# Mutations in a minibinder against a short-chain dehydrogenase/reductase

The target is a short-chain dehydrogenase/reductase (SDR) from the Terrabacteria group.

Target sequence: MGDGRAGAISVFTESLAAELAPLHITVNAIDPGATDSGWMSEEVKNALLPRFPMGRIGLPEDAARLIAFLASDDGQWITGEIIHSRGGF

Starting binder: MREDLERFALRLFEELLRRYPEGEPPIVLVVYDRETGDLYVFSEEDTDEEREEFVERVRRRRRS

In silico complex, binder last:
């Protein structure tokens, strides 16, 4: 059981994953971080961009690829995890 | 098959992002049932009731 400093979603994720694993159901949480939907203002982009060590702000495709990976055979051993997919931000 | 999942995930995530125009979406819970192929995505904005309803459905399936 996680502690309260890990946050409510983290504890819920671990608990649900353990319960559902015998049913071959995986449960993971994704923190996608700041993501440019195409509506992000130039002011926000300028403030965020220097903080990304990979030199770009996240795109919706970054999260979508991770979700698809977790829902593939290649991701079957990953459950109960909180994945911070934030480009190093 | 992976491409279909990516496209579905992209659509779902883009819909979520419309609610966060400054680009700070919530944490997303990803649930995948390998026996049925069903993929479920919840945000931390979803109510506790919606999440518990899903868990109850899965538990009922287990008992049968």
């Amino acid at each position: 059981m996680g502690d309260g400093r890990a946050g409510a979603i983290s504890v819920f994720t671990e608990s649900l994953a353990a319960e559902l694993a015998p049913l071959h159901i995986t449960v993971n949480a994704i923190d996608p971080g700041a993501t440019d939907s195409g509506w992000m203002s130039e002011e926000v982009k300028n403030a965020l961009l220097p903080r990304f060590p990979m030199g770009r702000i996240g795109l919706p495709e970054d999260a979508a690829r991770l979700i698809a990976f977790l829902a593939s055979d290649d991701g079957q051993w990953i459950t109960g995890e909180i994945i911070h997919s934030r480009g190093g931000f | 098959m992976r491409e279909d999942l990516e496209r579905f995930a992209l659509r779902l995530f883009e819909e979520l992002l419309r609610r966060y125009p400054e680009g700070e979406p919530p944490i997303v819970l990803v649930v995948y049932d390998r026996e049925t192929g069903d993929l479920y995505v919840f945000s931390e904005e979803d109510t506790d009731e919606e999440r518990e309803e899903f868990v109850e459905r899965v538990r009922r399936r287990r008992r049968s």

All structures and changes in binding are computed predictions, not measurements.

1. The first candidate has methionine in place of Arg34, aspartate in place of Glu35 and leucine in place of Val58. Originally, these positions respectively form a salt bridge with target Asp73, touch target His24 and touch target Leu20. In silico it matches the starting design, which remains the reference. Met34 loses the bridge, Asp35 hydrogen-bonds to target His24 and Leu58 also reaches target Ile25, so gains may offset losses.

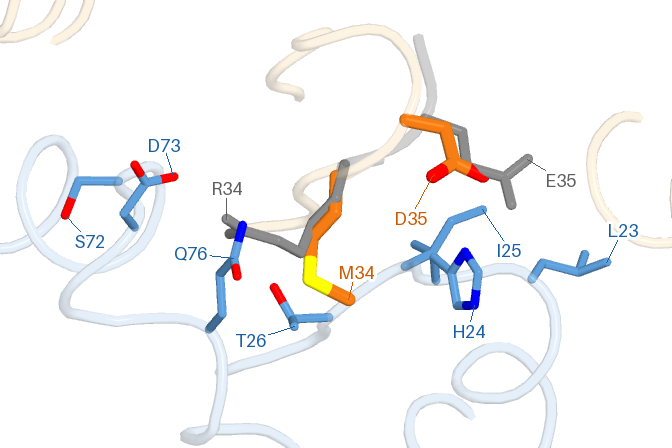
Methionine and aspartate in place of Arg34 and Glu35, near target His24 and Asp73, with old side chains gray, new ones orange and target residues blue. Dashes in these pictures mark polar contacts in a single prediction; a bond that most other predictions lack is treated as absent in the text.

2. This candidate puts methionine in place of Glu50, which has no persistent contact, and tyrosine in place of Arg51, which touches target Phe12. It outperforms the reference in silico and replaces it. Tyr51 makes no lasting contact, but Met50, in the second helix, rests against target Phe12 and Leu16. Covering this hydrophobic patch with a nonpolar side chain plausibly helps, though neither mutation is tested alone.

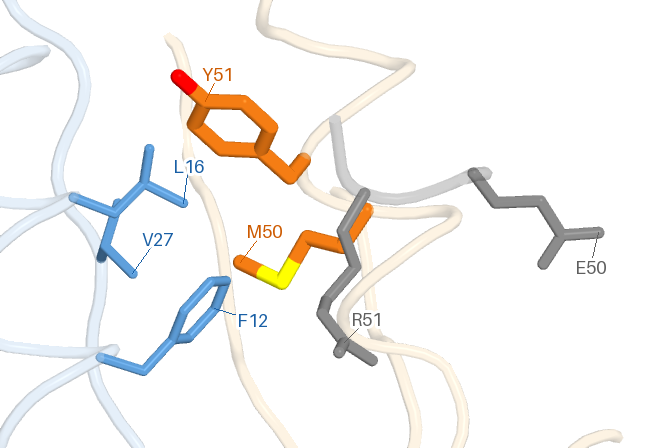
Methionine and tyrosine in place of Glu50 and Arg51, near target Phe12 and Leu16.

3. Next come isoleucine in place of Arg34, the partner of target Asp73, and tryptophan in place of Arg57, which grazes target Leu23 and Ile25. The pair underperforms in silico. Trp57 meets target Ile25, but Ile34 lacks the salt bridge and binder Met50 leaves target Phe12. Candidate 1 tolerates losing that bridge, so the cause is unclear.

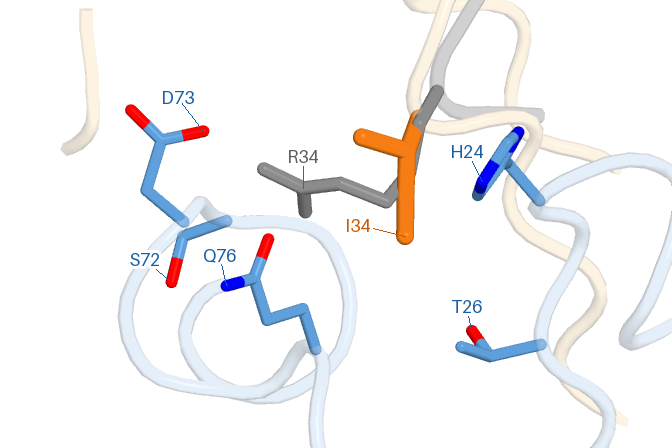
Isoleucine in place of Arg34, near target His24, Asp73 and Gln76.

4. Methionine stands in place of both Glu6 and Leu17, and glutamate in place of the noncontacting Tyr51. In the first helix, Glu6 touches target Arg65 and Ala68, and Leu17 touches target Thr35 and Pro60. In silico, this candidate underperforms by a wide margin. The binder repositions, bringing Met6 to target Ile25 and Met17 to target Ile9, which suggests that the helix has lost its seat.

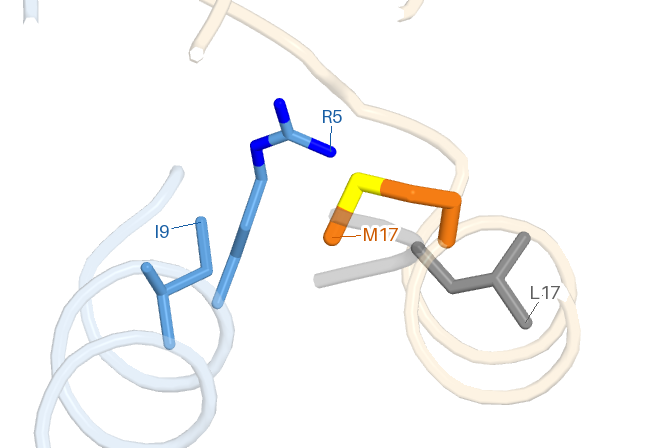
Methionine in place of Leu17, near target Arg5 and Ile9, with the reference overlaid on the new pose.

5. The mutations are aspartate in place of Ala9, which nestles against target Ala64 and Ile67, and threonine in place of Arg62, which pairs with target Glu19. Together they underperform severely in silico. Asp9 holds no contact, Thr62 only brushes target Leu23, and binder Leu5 leaves target Ala71. A carboxylate probably suits the snug, nonpolar alanine site poorly.

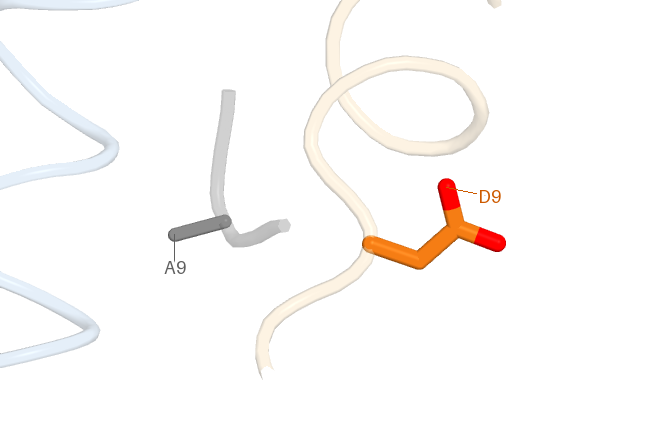
Aspartate in place of Ala9, with the reference overlaid on the new pose.

6. This candidate carries alanine in place of Glu6, isoleucine in place of Leu17 and arginine in place of Glu35, whose respective contacts include target Arg65, Pro60 and His24. It underperforms in silico. Arg35 hydrogen-bonds to target His24, but the binder shifts, leaving Ala6 without a partner and Ile17 skimming target Arg5 and Ile9. As in candidate 4, either first-helix mutation could be responsible.

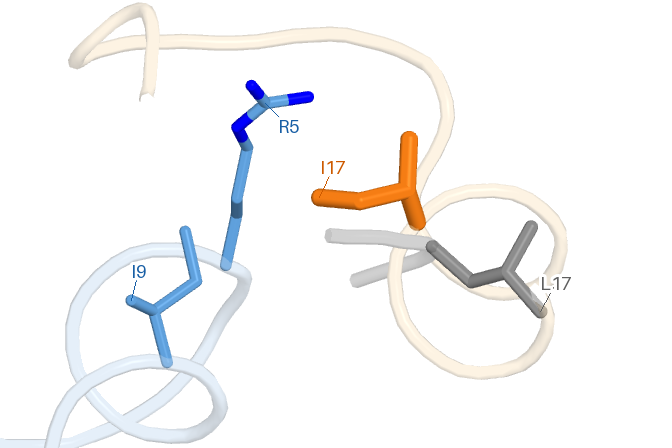
Isoleucine in place of Leu17, near target Arg5 and Ile9, with the reference overlaid on the new pose.

7. Glutamine goes in place of Ala9, phenylalanine in place of Pro21 and leucine in place of Phe54. The original residues lie against target Ala64 and Ile67, target Trp39 and target Leu20, respectively. The result greatly underperforms in silico. The binder moves and all three positions largely disengage, possibly because glutamine is too large for the alanine site.

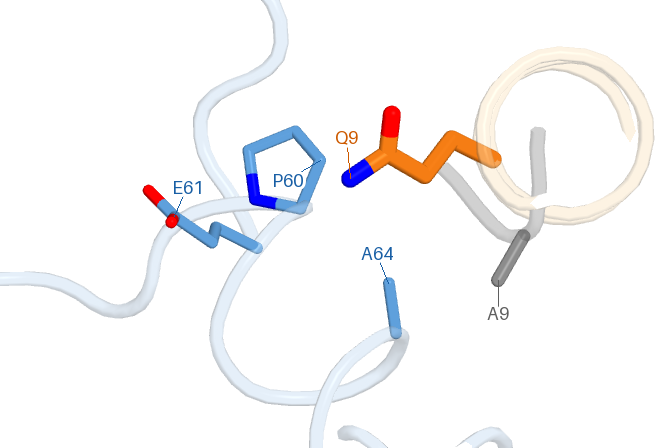
Glutamine in place of Ala9, near target Pro60, Glu61 and Ala64, with the reference overlaid on the new pose.

8. Isoleucine in place of Val30, a strand residue touching target Ile30 and Ile67, accompanies glutamate in place of Arg62, the partner of target Glu19. Performance in silico is essentially unchanged. The isoleucine retains both contacts and the backbone hydrogen bond to target Asn28. Glu62 loses the salt bridge, which therefore seems dispensable.

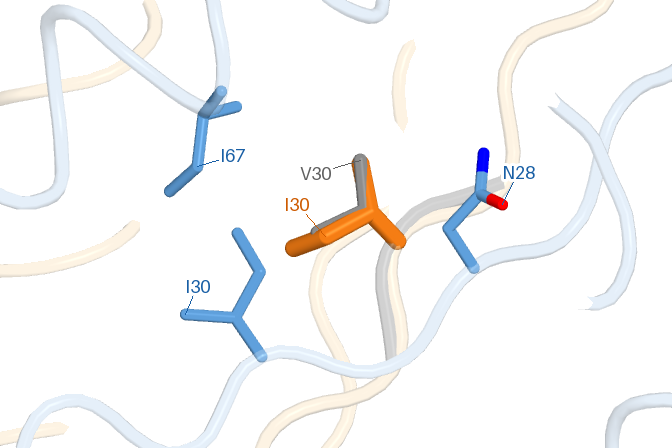
Isoleucine in place of Val30, near target Asn28, Ile30 and Ile67.

9. Here lysine is in place of Leu5, which covers target Ala68 and Ala71, and asparagine in place of Val31, which touches target Val27. In silico, the candidate underperforms. Asn31 keeps its neighbor, while Lys5 retains only target Ala71. Both mutations bring polar groups to nonpolar surfaces, a likely cost.

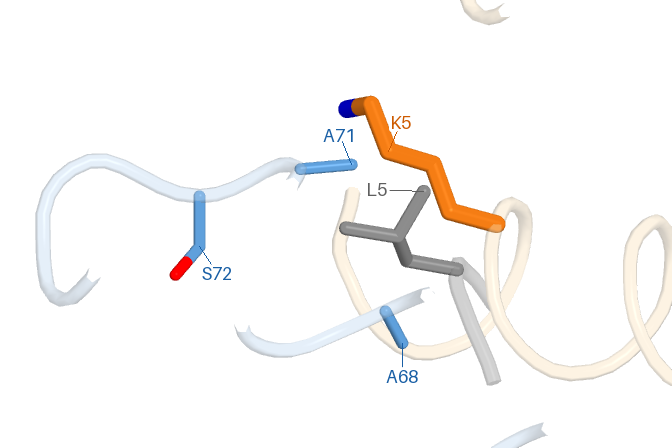
Lysine in place of Leu5, near target Ala68 and Ala71.

10. This candidate has isoleucine in place of Val41, which touches target Ile67, and glutamate in place of Met50, which covers target Phe12 and Leu16. It underperforms the reference in silico. Ile41 preserves its contact, whereas Glu50 releases the hydrophobic patch, supporting the interpretation of candidate 2 without isolating the methionine.

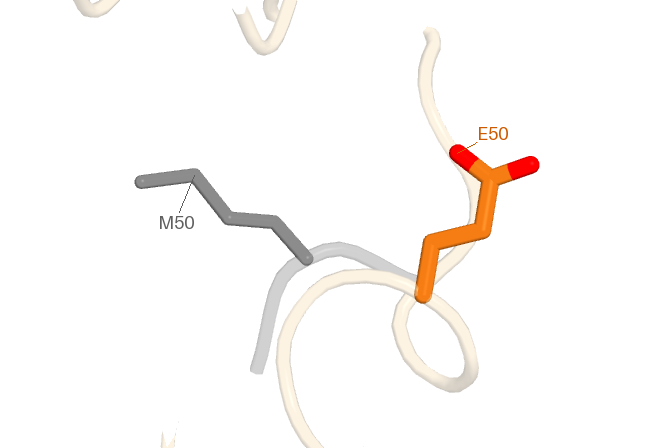
Glutamate in place of Met50, with the reference overlaid on the new pose.

11. Threonine appears in place of Glu35, isoleucine in place of Leu39 and tryptophan in place of Arg57. Glu35 touches target His24, Leu39 spans target Ile67 and Ala71, and Arg57 grazes target Leu23 and Ile25. The combination underperforms heavily in silico. In a shifted pose, Thr35 keeps its contact, Ile39 loses target Ile67 and Trp57 has no stable partner. Altered branching at position 39 may matter, as may the tryptophan shared with candidate 3.

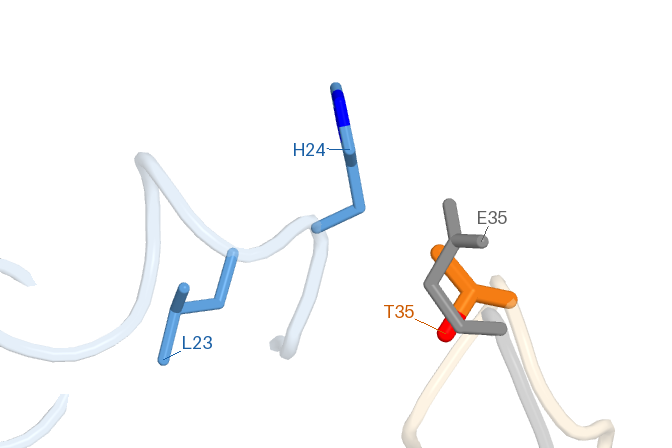
Threonine in place of Glu35, near target Leu23 and His24.

12. Isoleucine in place of Leu5, which covers target Ala68 and Ala71, joins methionine in place of Ile27, a loop residue against target Ile9 and Asp31. These mutations underperform in silico. Both positions keep their partners and Met27 adds target Ile82. Losses elsewhere, including the hydrogen bond from binder Arg2 to target Ser72, may outweigh that gain.

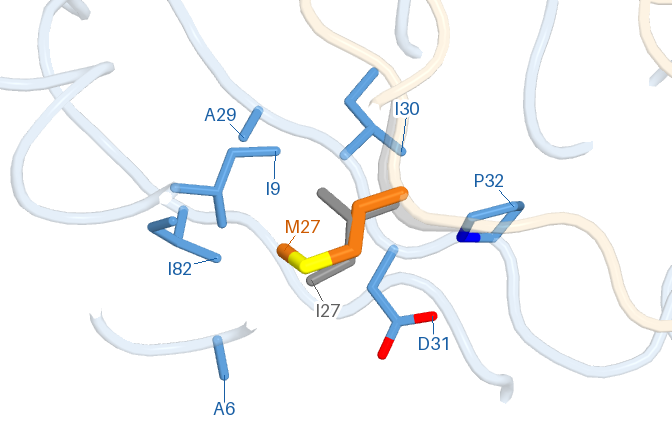
Methionine in place of Ile27, near target Ile9, Asp31 and Ile82.

13. The next candidate uses phenylalanine in place of Leu5, over target Ala68 and Ala71, and isoleucine in place of Val31, beside target Val27. In silico it underperforms. Those contacts persist, offering no direct explanation, although binder Met50 and Phe54 lose target Phe12 and Leu20, respectively.

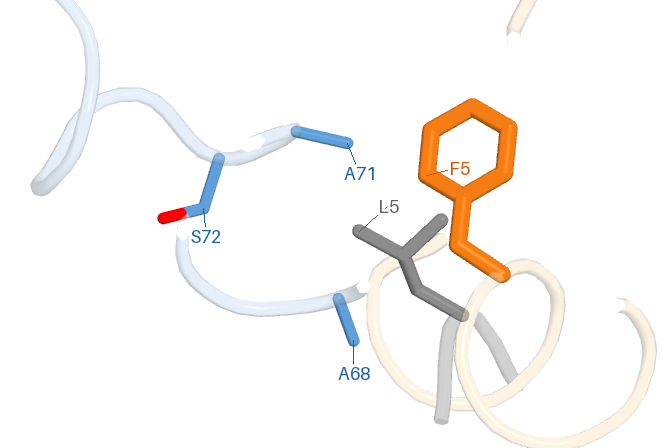
Phenylalanine in place of Leu5, near target Ala68 and Ala71.

14. The second helix receives serine in place of Thr47, which touches target Phe12, and phenylalanine in place of Arg61, which lies along target Pro22 and Leu23. This pair underperforms in silico. The binder shifts and neither new residue holds a contact. Threonine's methyl group may help seat the helix against the target's aromatic ring.

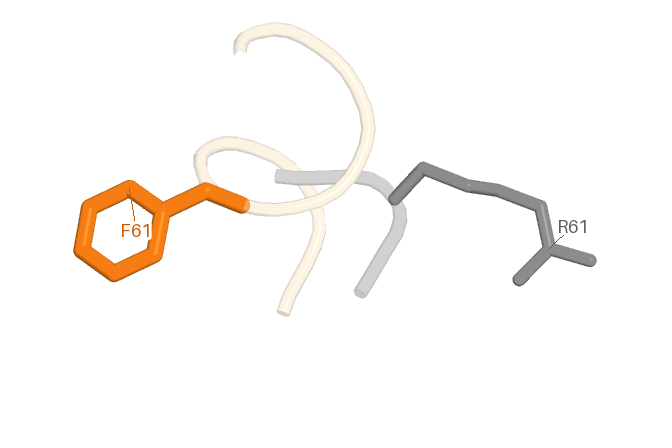
Phenylalanine in place of Arg61, with the reference overlaid on the new pose.

15. Tyrosine goes in place of both Ala9 and Ile27, and isoleucine in place of Pro21. Ala9 touches target Ala64 and Ile67, Ile27 touches target Ile9 and Asp31, and Pro21 touches target Trp39. The candidate underperforms sharply in silico. Tyr27 adds target Ile82 and His84, but the pose changes and binder Tyr9 and Ile21 disengage. Crowding at position 9 would fit candidates 5 and 7 too.

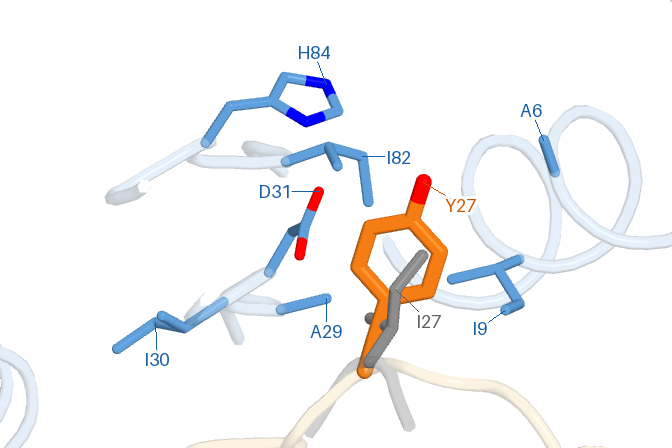
Tyrosine in place of Ile27, near target Ile9, Asp31, Ile82 and His84.

16. This candidate has leucine in place of Ile27, tyrosine in place of Arg34 and phenylalanine in place of Arg61, whose respective partners include target Ile9, Asp73 and Leu23. It is level with the reference in silico. Leu27 keeps its contacts and Phe61 still touches target Leu23. Tyr34 hydrogen-bonds to the backbone of target Leu70, Ser72 and Gln76, perhaps compensating for the lost salt bridge.

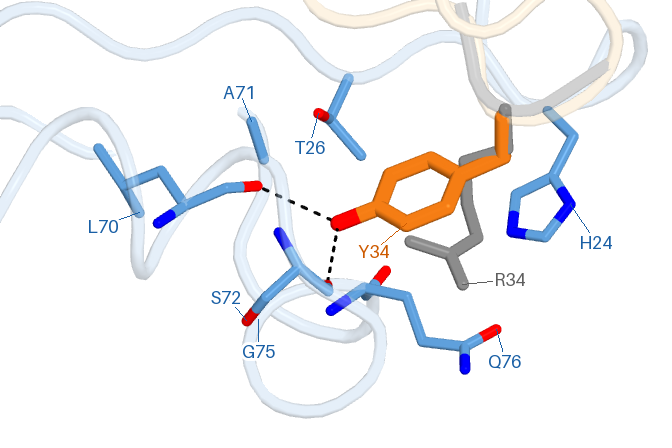
Tyrosine in place of Arg34, near target His24, Leu70, Ser72 and Gln76.

17. Leucine stands in place of Glu6, phenylalanine in place of Tyr32 and lysine in place of Arg62. Glu6 touches target Arg65 and Ala68, Tyr32 touches target Ala71, and Arg62 pairs with target Glu19. The candidate outperforms in silico and becomes the reference. Leu6 lies against target Ala64 and Arg65, Phe32 preserves its contacts, and Lys62 has no lasting partner. Binder Met1 gains target Ala68 and Phe69, while binder Arg2 loses its polar links. Added nonpolar packing along the first helix may explain the gain, but no mutation is isolated.

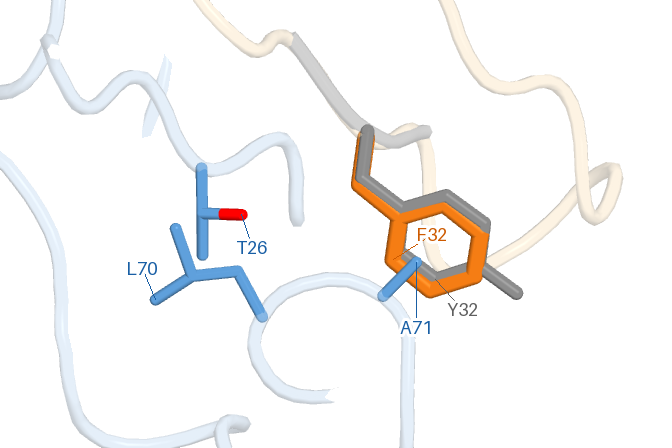
Phenylalanine in place of Tyr32, near target Thr26, Leu70 and Ala71.

Candidate 17 is the best overall, carrying Met50 and Tyr51 from candidate 2 alongside Leu6, Phe32 and Lys62. It far outperforms the starting design in silico, and its interface is predicted with confidence.

Final binder: MREDLLRFALRLFEELLRRYPEGEPPIVLVVFDRETGDLYVFSEEDTDEMYEEFVERVRRRKRS

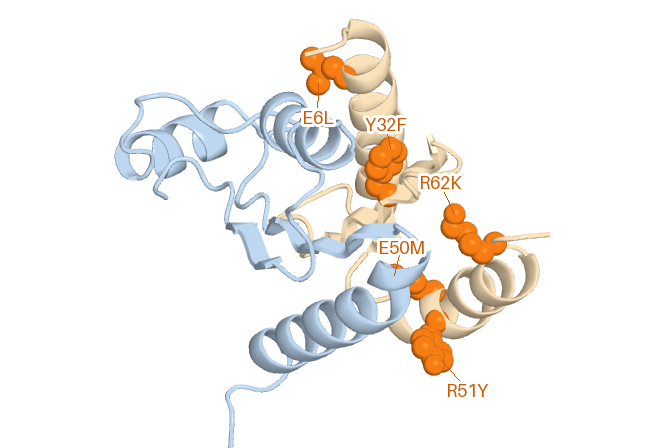
The final complex, with the target pale blue, the binder pale orange and side chains that differ from the start as orange spheres.

The predictions favor a binder strand paired with the target's strand and flanked by nonpolar helical faces. Binder positions 28, 30, 32 and 34 form backbone hydrogen bonds with target Ile30, Asn28, Thr26 and His24. In the first helix, the favored residues are leucine at 5, 6, 10 and 17, phenylalanine at 13 and a small alanine at 9, facing the target from Pro60 to Ser72. Binder Leu39 and Val41 add packing against target Ile67, while binder Leu29, Thr47, Met50 and Phe54 together cover target Phe12, Leu16 and Leu20. The salt bridges from binder positions 34 and 62 appear replaceable.

Although the mutations always come in combinations, the predictions argue most strongly against larger or charged residues at position 9. They also disfavor replacing Leu5 or Leu17, glutamate at 50 and tryptophan at 57, and they do not reward extra contacts that come at the cost of unseating the first helix.